Target, the SUKH-4 immunity protein of a Sphingobacterium toxin-antitoxin system: MEAAEFVEKLRSIEIDASLLKKQGVSDEFIEDIKRAYIILPKALSIESQYAIVELVENYDCSHLEIGMVTLAAKTEESGNFIYFGKANEHDLAIDIITDAVVLLESGFDDLLFNCAQNDRYFLSAIFNAALFLEKRAVEVDLYENVELNIQMAEEFGDMAGGKSYYDFYRMMLGV

Starting minibinder: LDKRMWVRLWYKGKEYRVFIHVTDEGLTAFPVSPDVTEALVSDPDFMDALEFHVHRKYGLIKPRRR

The two are predicted to dock like this:
Amino acid sequence: MEAAEFVEKLRSIEIDASLLKKQGVSDEFIEDIKRAYIILPKALSIESQYAIVELVENYDCSHLEIGMVTLAAKTEESGNFIYFGKANEHDLAIDIITDAVVLLESGFDDLLFNCAQNDRYFLSAIFNAALFLEKRAVEVDLYENVELNIQMAEEFGDMAGGKSYYDFYRMMLGV
Amino acid sequence: LDKRMWVRLWYKGKEYRVFIHVTDEGLTAFPVSPDVTEALVSDPDFMDALEFHVHRKYGLIKPRRR
């Protein structure tokens, strides 16, 4: 999934205000939820072989949060990695040798999870995770269904490139 | 369930970094970061938003029923 496609797909996520109100969510907080998916371009634009680098450098993702995944204000290249965000206080990076997306222990660069085979697969997987997480937020039956949540995590892992990526999406869904 | 973690919450247009403790009995927030005061973690509206945020993002607690 390319950066511009990802931004447009996030904008298409429907937030059901009436269901959120039934959960006791204030009108003001509902608007905060909606605004988080409206990603605006920055004044400057760069080109990169990596869709994630274009996303972070060309768009204001400061309010975006997909489960525990957040994006940095700017990418940072250090060693063999391009750092672009965080998950659970640890660093999301692209390994420039393999093009894989990885989660690295903050401060140590130790591998915690393989997240995707490449950056474009990562964007596809987390977009679909965002869709499910929004549905799960307002449907208690989905929240309580452990087998379905494992199945969804494995489906996102398959979008990310296969079995090597399942554990990251299980962590994201809490299964 | 017994987890202690940092979470980010956008609340009334401001970003808060909140340290929480989640158990089977519920969620507690601690006034240990710069903008998170004791008054704020005692505010029912703030805590309602925080609880829903934790449910929505992490699935650690059930949504409240009304």
């Amino acid at each position: 999934m390319e950066a511009a496609e990802f931004v447009e797909k996030l904008r298409s996520i429907e937030i059901d205000a009436s269901l959120l109100k039934k959960q006791g969510v204030s009108d003001e907080f509902i608007e905060d939820i909606k605004r988080a998916y409206i990603i605006l371009p920055k004044a400057l634009s760069i080109e990169s072989q990596y869709a994630i680098v274009e996303l972070v450098e060309n768009y204001d993702c400061s309010h975006l949060e997909i489960g525990m995944v957040t994006l940095a204000a700017k990418t940072e290249e250090s060693g063999n990695f391009i750092y672009f965000g965080k998950a659970n206080e640890h660093d999301l990076a692209i390994d420039i040798i393999t093009d894989a997306v990885v989660l690295l222990e903050s401060g140590f660069d130790d591998l915690l999870f393989n997240c995707a085979q490449n950056d474009r697969y990562f964007l596809s997987a987390i977009f679909n995770a965002a869709l499910f997480l929004e549905k799960r937020a307002v449907e208690v039956d989905l929240y309580e269904n452990v087998e379905l949540n494992i199945q969804m995590a494995e489906e996102f892992g398959d979008m990310a490139g296969g079995k090597s990526y399942y554990d990251f999406y299980r962590m994201m869904l809490g299964v | 369930l017994d987890k202690r973690m940092w979470v980010r919450l956008w609340y009334k247009g401001k970003e808060y970094r909140v340290f929480i403790h989640v158990t089977d009995e519920g969620l507690t927030a601690f006034p240990v970061s710069p903008d998170v005061t004791e008054a704020l973690v005692s505010d029912p509206d703030f805590m309602d938003a925080l609880e829903f945020h934790v449910h929505r993002k992490y699935g650690l607690i059930k949504p409240r029923r009304r």

All structures and binding outcomes here are computed predictions, not experimental measurements.

## Candidate 1

Does Y11K+R17Y+K57Y disrupt the binder's association with the target?

Yes, predicted association is severely disrupted, so the starting design remains the baseline. There, binder Arg17 forms a salt bridge with target Glu89, and binder Lys57 hydrogen-bonds to the backbone of target Glu65. Losing positive charge beside these glutamates may hurt, but the candidate cannot be placed reliably.

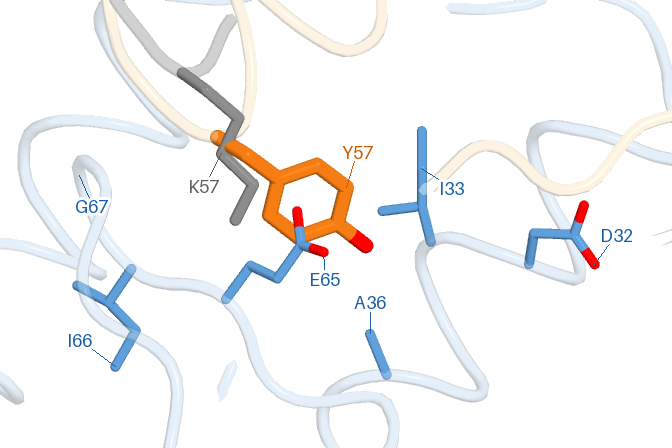
K57Y near target Glu65 and Gly67, with the old side chain gray, the new one orange and target residues blue. Here and below, any dashes link polar atoms that lie close in one sampled model; the text counts only contacts that most of the models share.

## Candidate 2

Does the H53N+R65F variant bind less or more avidly than the baseline?

More avidly, by prediction, and both changes are kept. The old residues only graze the target. Now Asn53, in the binder's second helix, packs against target Phe29, and the binder's loop residue Phe65 meets target Lys22. Either contact could explain the gain.

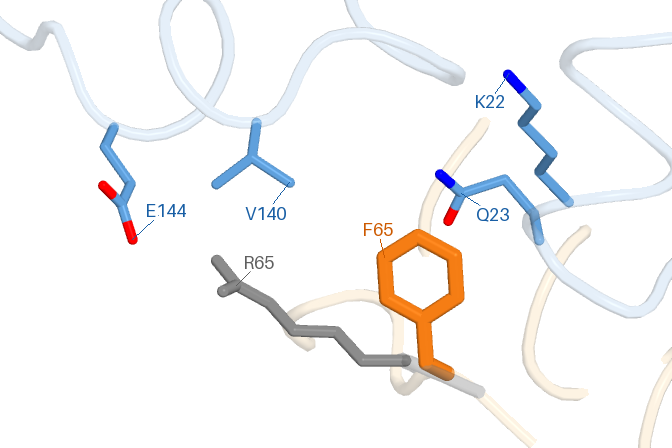
R65F with target Lys22, Val140 and Glu144.

## Candidate 3

For binding, is H55L+I61Y an upgrade or a downgrade?

A large predicted downgrade, with no dependable pose. Binder His55 lies against target Ala137 and Tyr143, while binder Ile61 only brushes that tyrosine. Leucine may replace a flat ring poorly, or the new tyrosine may crowd the loop.

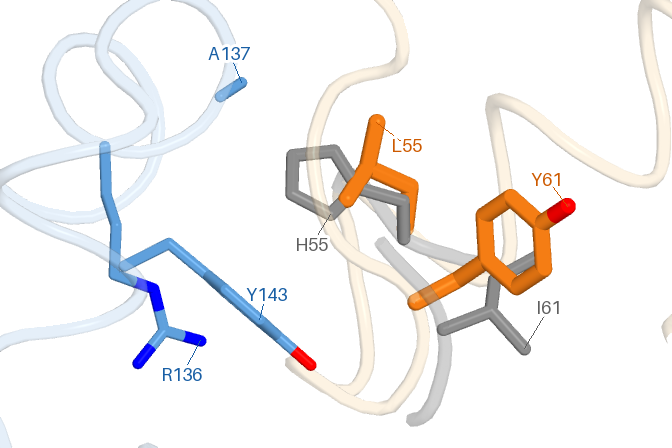
H55L+I61Y with target Ala137 and Tyr143.

## Candidate 4

If the binder carried R56M+K62Q, would its binding get stronger?

No, it is predicted to weaken greatly. Binder Arg56 and Lys62 form salt bridges with target Glu134 and Glu144, respectively. Neutral replacements cannot keep these pairings, a plausible cause, though the new arrangement is uncertain.

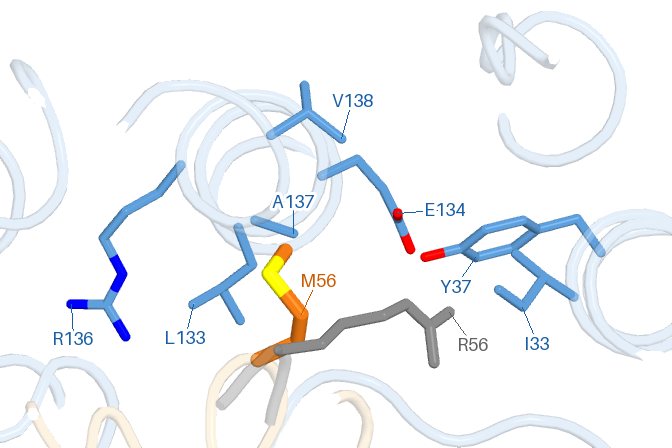
R56M laid onto the baseline pose, near target Ile33, Glu134 and Ala137.

## Candidate 5

Is L9V+L60M harmful or helpful?

Harmful, the prediction suggests. Leu9, on the binder's first strand, reaches target Phe29, whereas the shorter valine makes no lasting contact. Binder position 60 skims target Tyr143 either way, so lost hydrophobic packing on the strand seems the likelier cause.

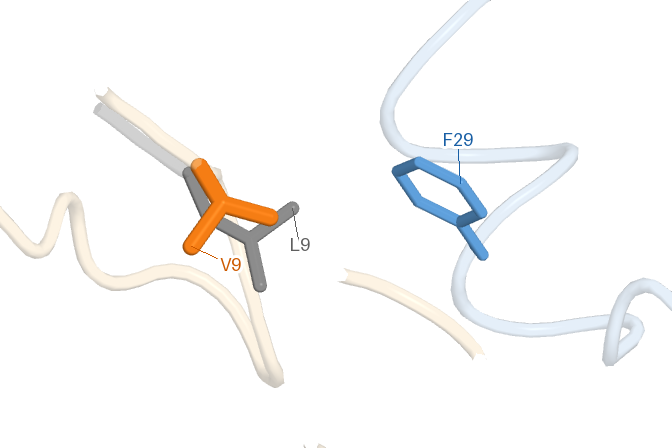
L9V with target Phe29.

## Candidate 6

Does R8H make this a weaker binder?

Yes, it is predicted to be weaker. The binder's strand residue Arg8 forms a salt bridge with target Glu65 and a hydrogen bond to the backbone of target Ser62. Histidine hydrogen-bonds to the glutamate but loses both original links, probably because it is shorter and mostly uncharged.

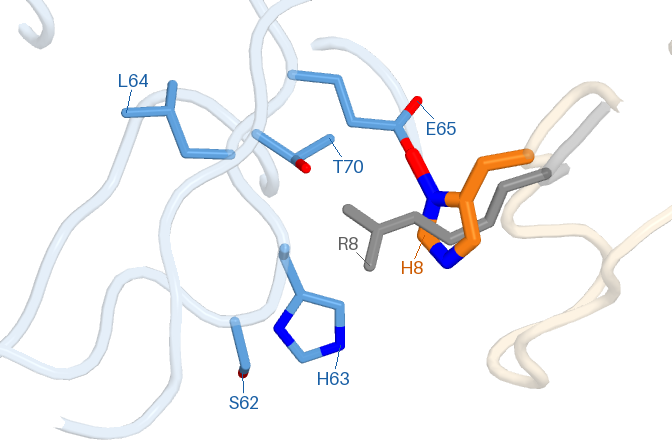
R8H with target Ser62 and Glu65.

## Candidate 7

Does K62F disrupt association with the target?

Yes, modelled association suffers. The binder's loop residue Lys62 rests on target Tyr143 and pairs with target Glu144. Phenylalanine holds neither contact, suggesting that this spot suits a flexible, positive side chain better than an aromatic ring.

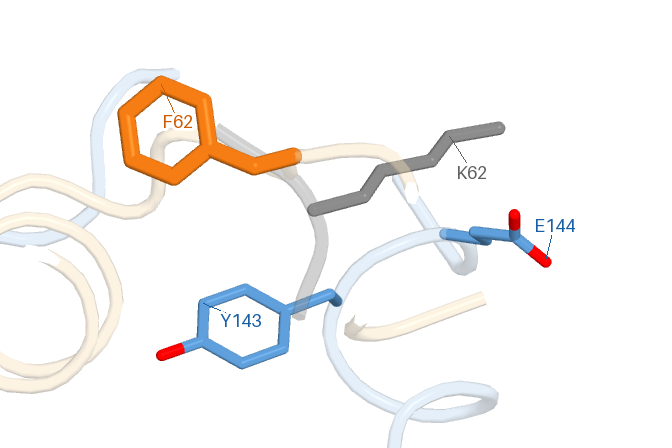
K62F with target Tyr143 and Glu144.

## Candidate 8

Does Y11W+K57Q+I61G bind less or more avidly than the baseline?

More avidly, as computed, and it becomes the baseline. Binder Gln57 trades lysine's salt bridge for hydrogen bonds to the backbone of target Glu65 and Gly67, a role suited to an amide. The backbone of binder Gly61 bonds to target Tyr143, while binder Trp11 makes only glancing contact. Binder Arg8 also loses its salt bridge. The new hydrogen bonds may outweigh the losses, but no single change can be credited.

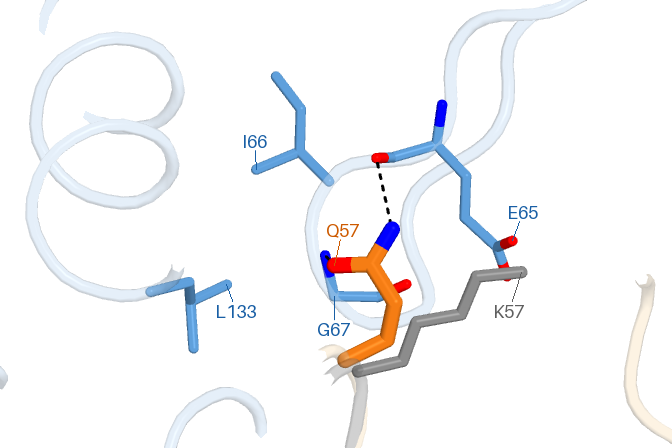
K57Q with target Glu65 and Gly67.

## Candidate 9

Is G13Y+R56K an upgrade or a downgrade for binding?

A steep downgrade, by prediction. Binder Lys56 keeps the salt bridge to target Glu134 but loses arginine's packing against target Ile33, so charge alone may not suffice. The loop change could also matter: binder Tyr13 leans on target Arg35, replacing glycine's backbone hydrogen bond to target Asp32.

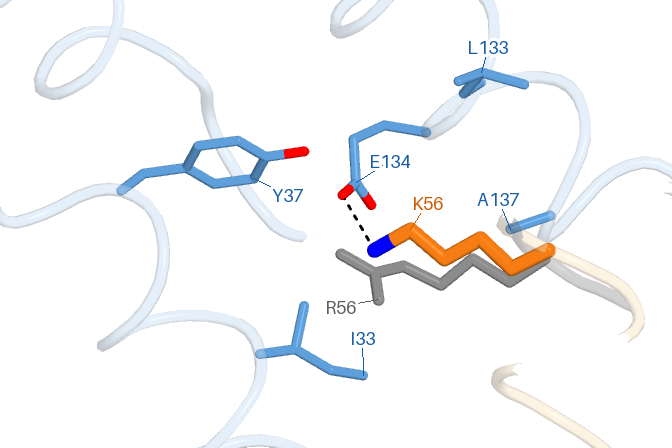
R56K with target Ile33 and Glu134.

## Candidate 10

Would binding get stronger with R8Y+L9I+Y58L?

No, it is expected to weaken sharply, and no credible pose emerges. In the baseline, binder Arg8 bonds to the target backbone, binder Leu9 meets target Phe29, and binder Tyr58 bonds to target Glu65 while covering target Gly67 and Met68. Any of these could be disturbed.

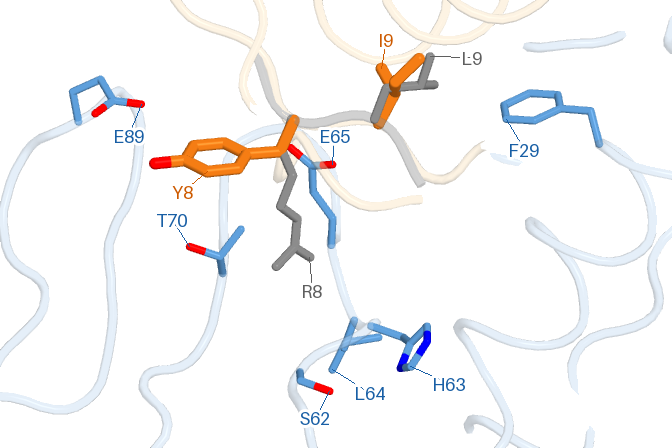
R8Y+L9I laid onto the baseline pose, near target Phe29, Ser62 and Glu65.

## Candidate 11

Is H55F harmful or helpful?

Helpful, according to the prediction, and it is carried forward. In the binder's second helix, Phe55 still packs against target Ala137 and Tyr143 but gives up histidine's hydrogen bond to the alanine's backbone. A nonpolar ring apparently serves this patch better than that bond does.

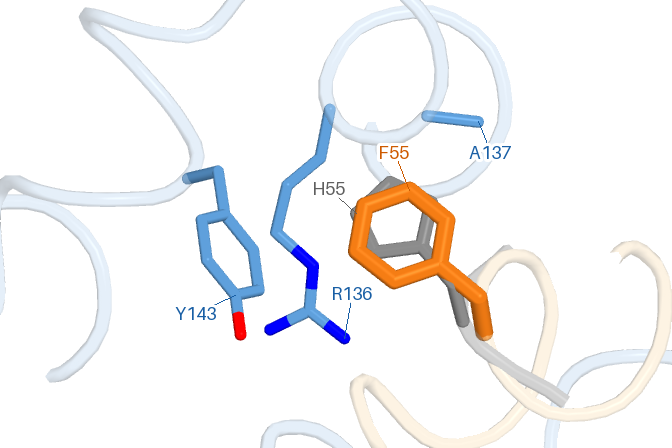
H55F with target Ala137 and Tyr143.

## Candidate 12

Does K12E+R56W make the binder weaker?

Yes, far weaker in the prediction, with its placement unresolved. Binder Lys12 sits against target Glu28, which could repel a glutamate. Tryptophan at binder position 56 also cannot form the salt bridge to target Glu134. Either change could be responsible.

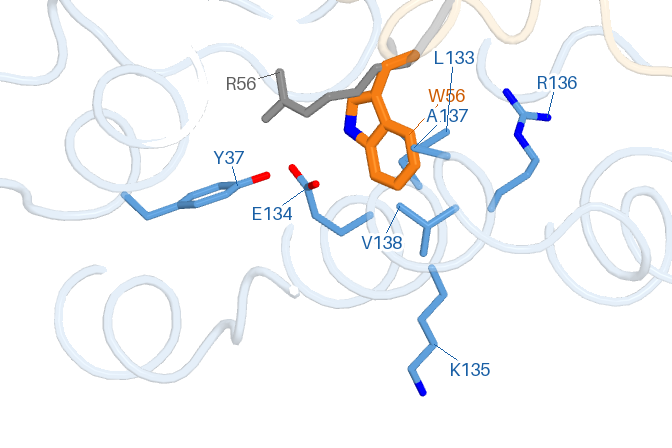
R56W laid onto the baseline pose, near target Glu134 and Ala137.

## Candidate 13

Does K12H+R64H disrupt the binder's association?

No, predicted association is about the same, and the baseline stays. Binder His12 keeps the contact with target Glu28 and adds a backbone hydrogen bond to target Asp32, while binder His64 largely loses arginine's contact with target Gln23. These loop effects may cancel.

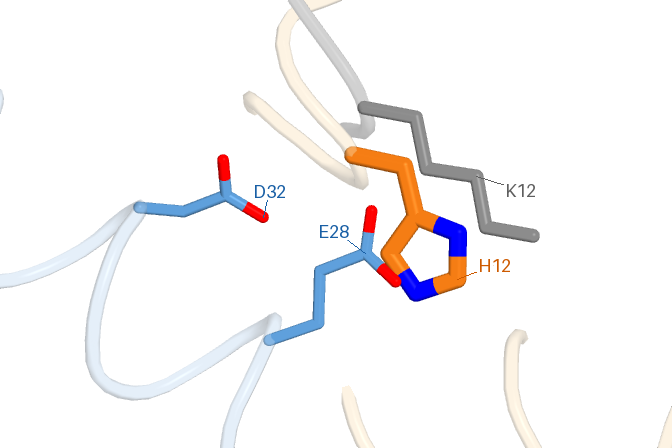
K12H with target Glu28 and Asp32.

## Candidate 14

Does K12R+F55W+R56F bind less or more avidly than the baseline?

Much less avidly, as modelled. Replacing binder Arg56 again removes the charge paired with target Glu134, and binder Trp55 may be too bulky beside target Ala137. Without a trustworthy pose, both explanations are tentative.

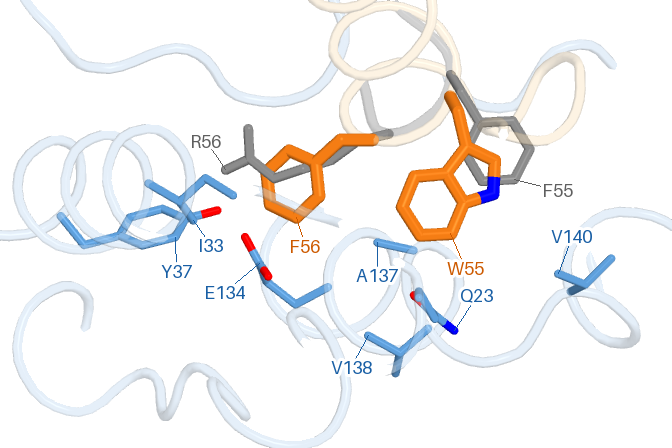
F55W+R56F with target Ile33, Glu134 and Ala137.

## Candidate 15

For binding, is F55H+Q57N+F65R an upgrade or a downgrade?

A major predicted downgrade. Binder His55 undoes a favorable change, and the shorter Asn57 lacks glutamine's bonds to the target backbone. Binder Phe65 by now lies across target Val138, Glu139, Val140 and Tyr143; arginine retains only Val140 of these. Its new salt bridge to target Glu144 apparently cannot offset the combined losses.

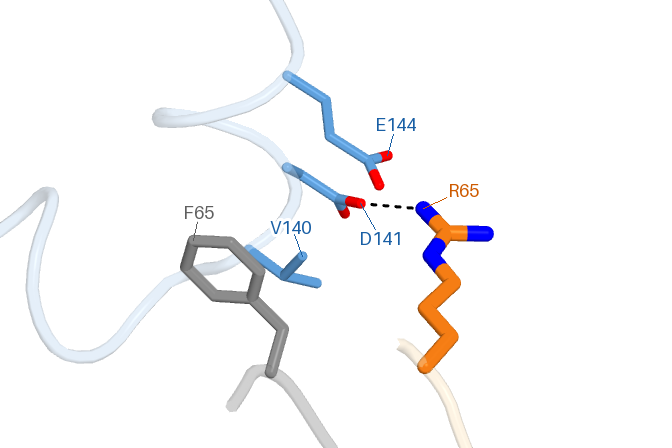
F65R near target Val140 and Glu144, with the old binder laid onto the new pose.

## Candidate 16

If the binder carried F52P, would binding get stronger?

No, predicted binding falls drastically, leaving no convincing pose. Binder Phe52 nestles among target Leu20, Val25, Phe29 and Ile33. Proline probably both vacates this hydrophobic patch and distorts the binder's second helix.

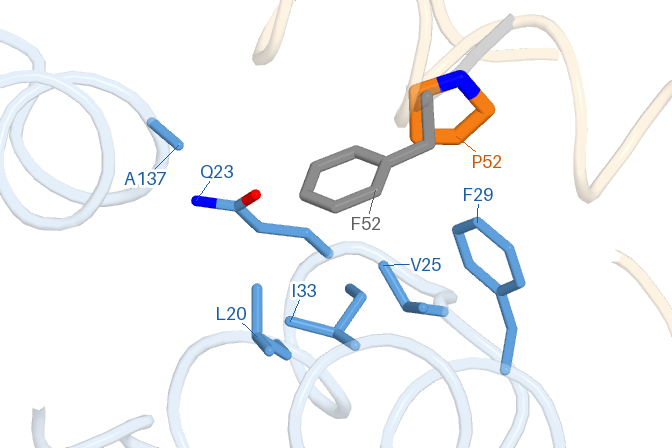
F52P laid onto the baseline pose, near target Leu20, Val25, Phe29 and Ile33.

## Candidate 17

Does R8N make this a weaker binder?

No, computed binding is essentially unchanged, and the change is not kept. Binder Asn8 loses arginine's bonds to the backbone of target Ser62 and Leu64. Histidine's earlier penalty may reflect the salt bridge to target Glu65, which binder Arg8 no longer makes in this baseline.

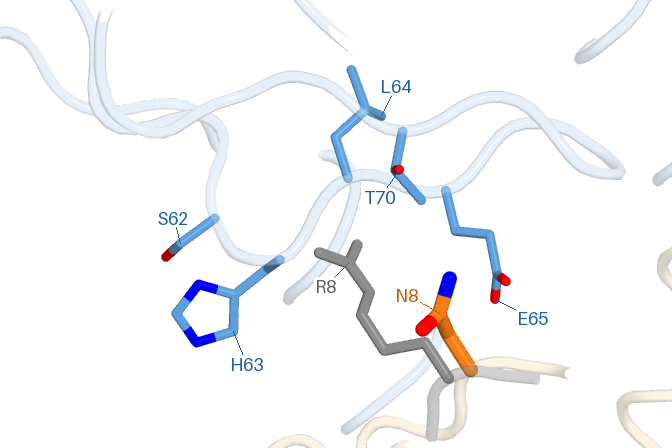
R8N with target Ser62, Leu64 and Glu65.

## The resulting design

The best design carries Y11W+H53N+H55F+K57Q+I61G+R65F and is predicted to bind far better than the start.

Its sequence: LDKRMWVRLWWKGKEYRVFIHVTDEGLTAFPVSPDVTEALVSDPDFMDALEFNVFRQYGLGKPRFR

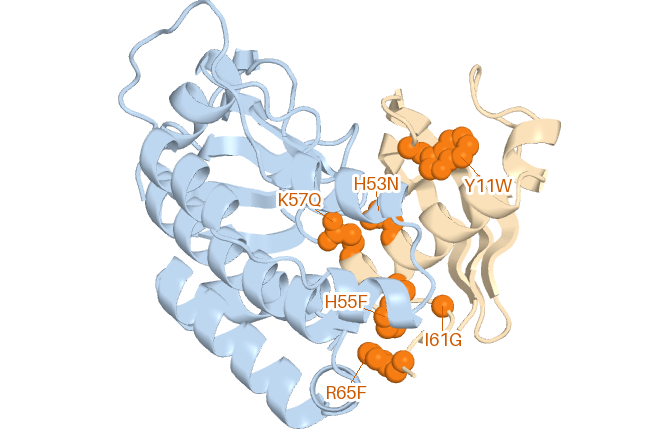
The final complex, with the target pale blue, the binder pale orange and side chains that differ from the start as orange spheres.

## What this target wants

The predictions favor an interface built around the binder's second helix. It needs nonpolar rings: binder Phe52 on the patch around target Phe29, and binder Phe55 against target Ala137 and Tyr143. Binder Arg56 supplies both charge for target Glu134 and packing against target Ile33. Outside the helix, binder Leu9 adds hydrophobic reach, and lysine is preferred to phenylalanine at position 62.

Binder amides Asn53 and Gln57 near target Glu65, a flexible Gly61 and an aromatic Phe65 also appear favorable, though only as parts of combined changes. Binder positions 8, 12 and 64 tolerate some substitutions in the later designs.

The predictions argue against proline at binder position 52 and, less directly, against shortening Leu9 or Gln57. They also favor leaving Arg56 alone: every candidate replacing it fares far worse, although each carries other changes too.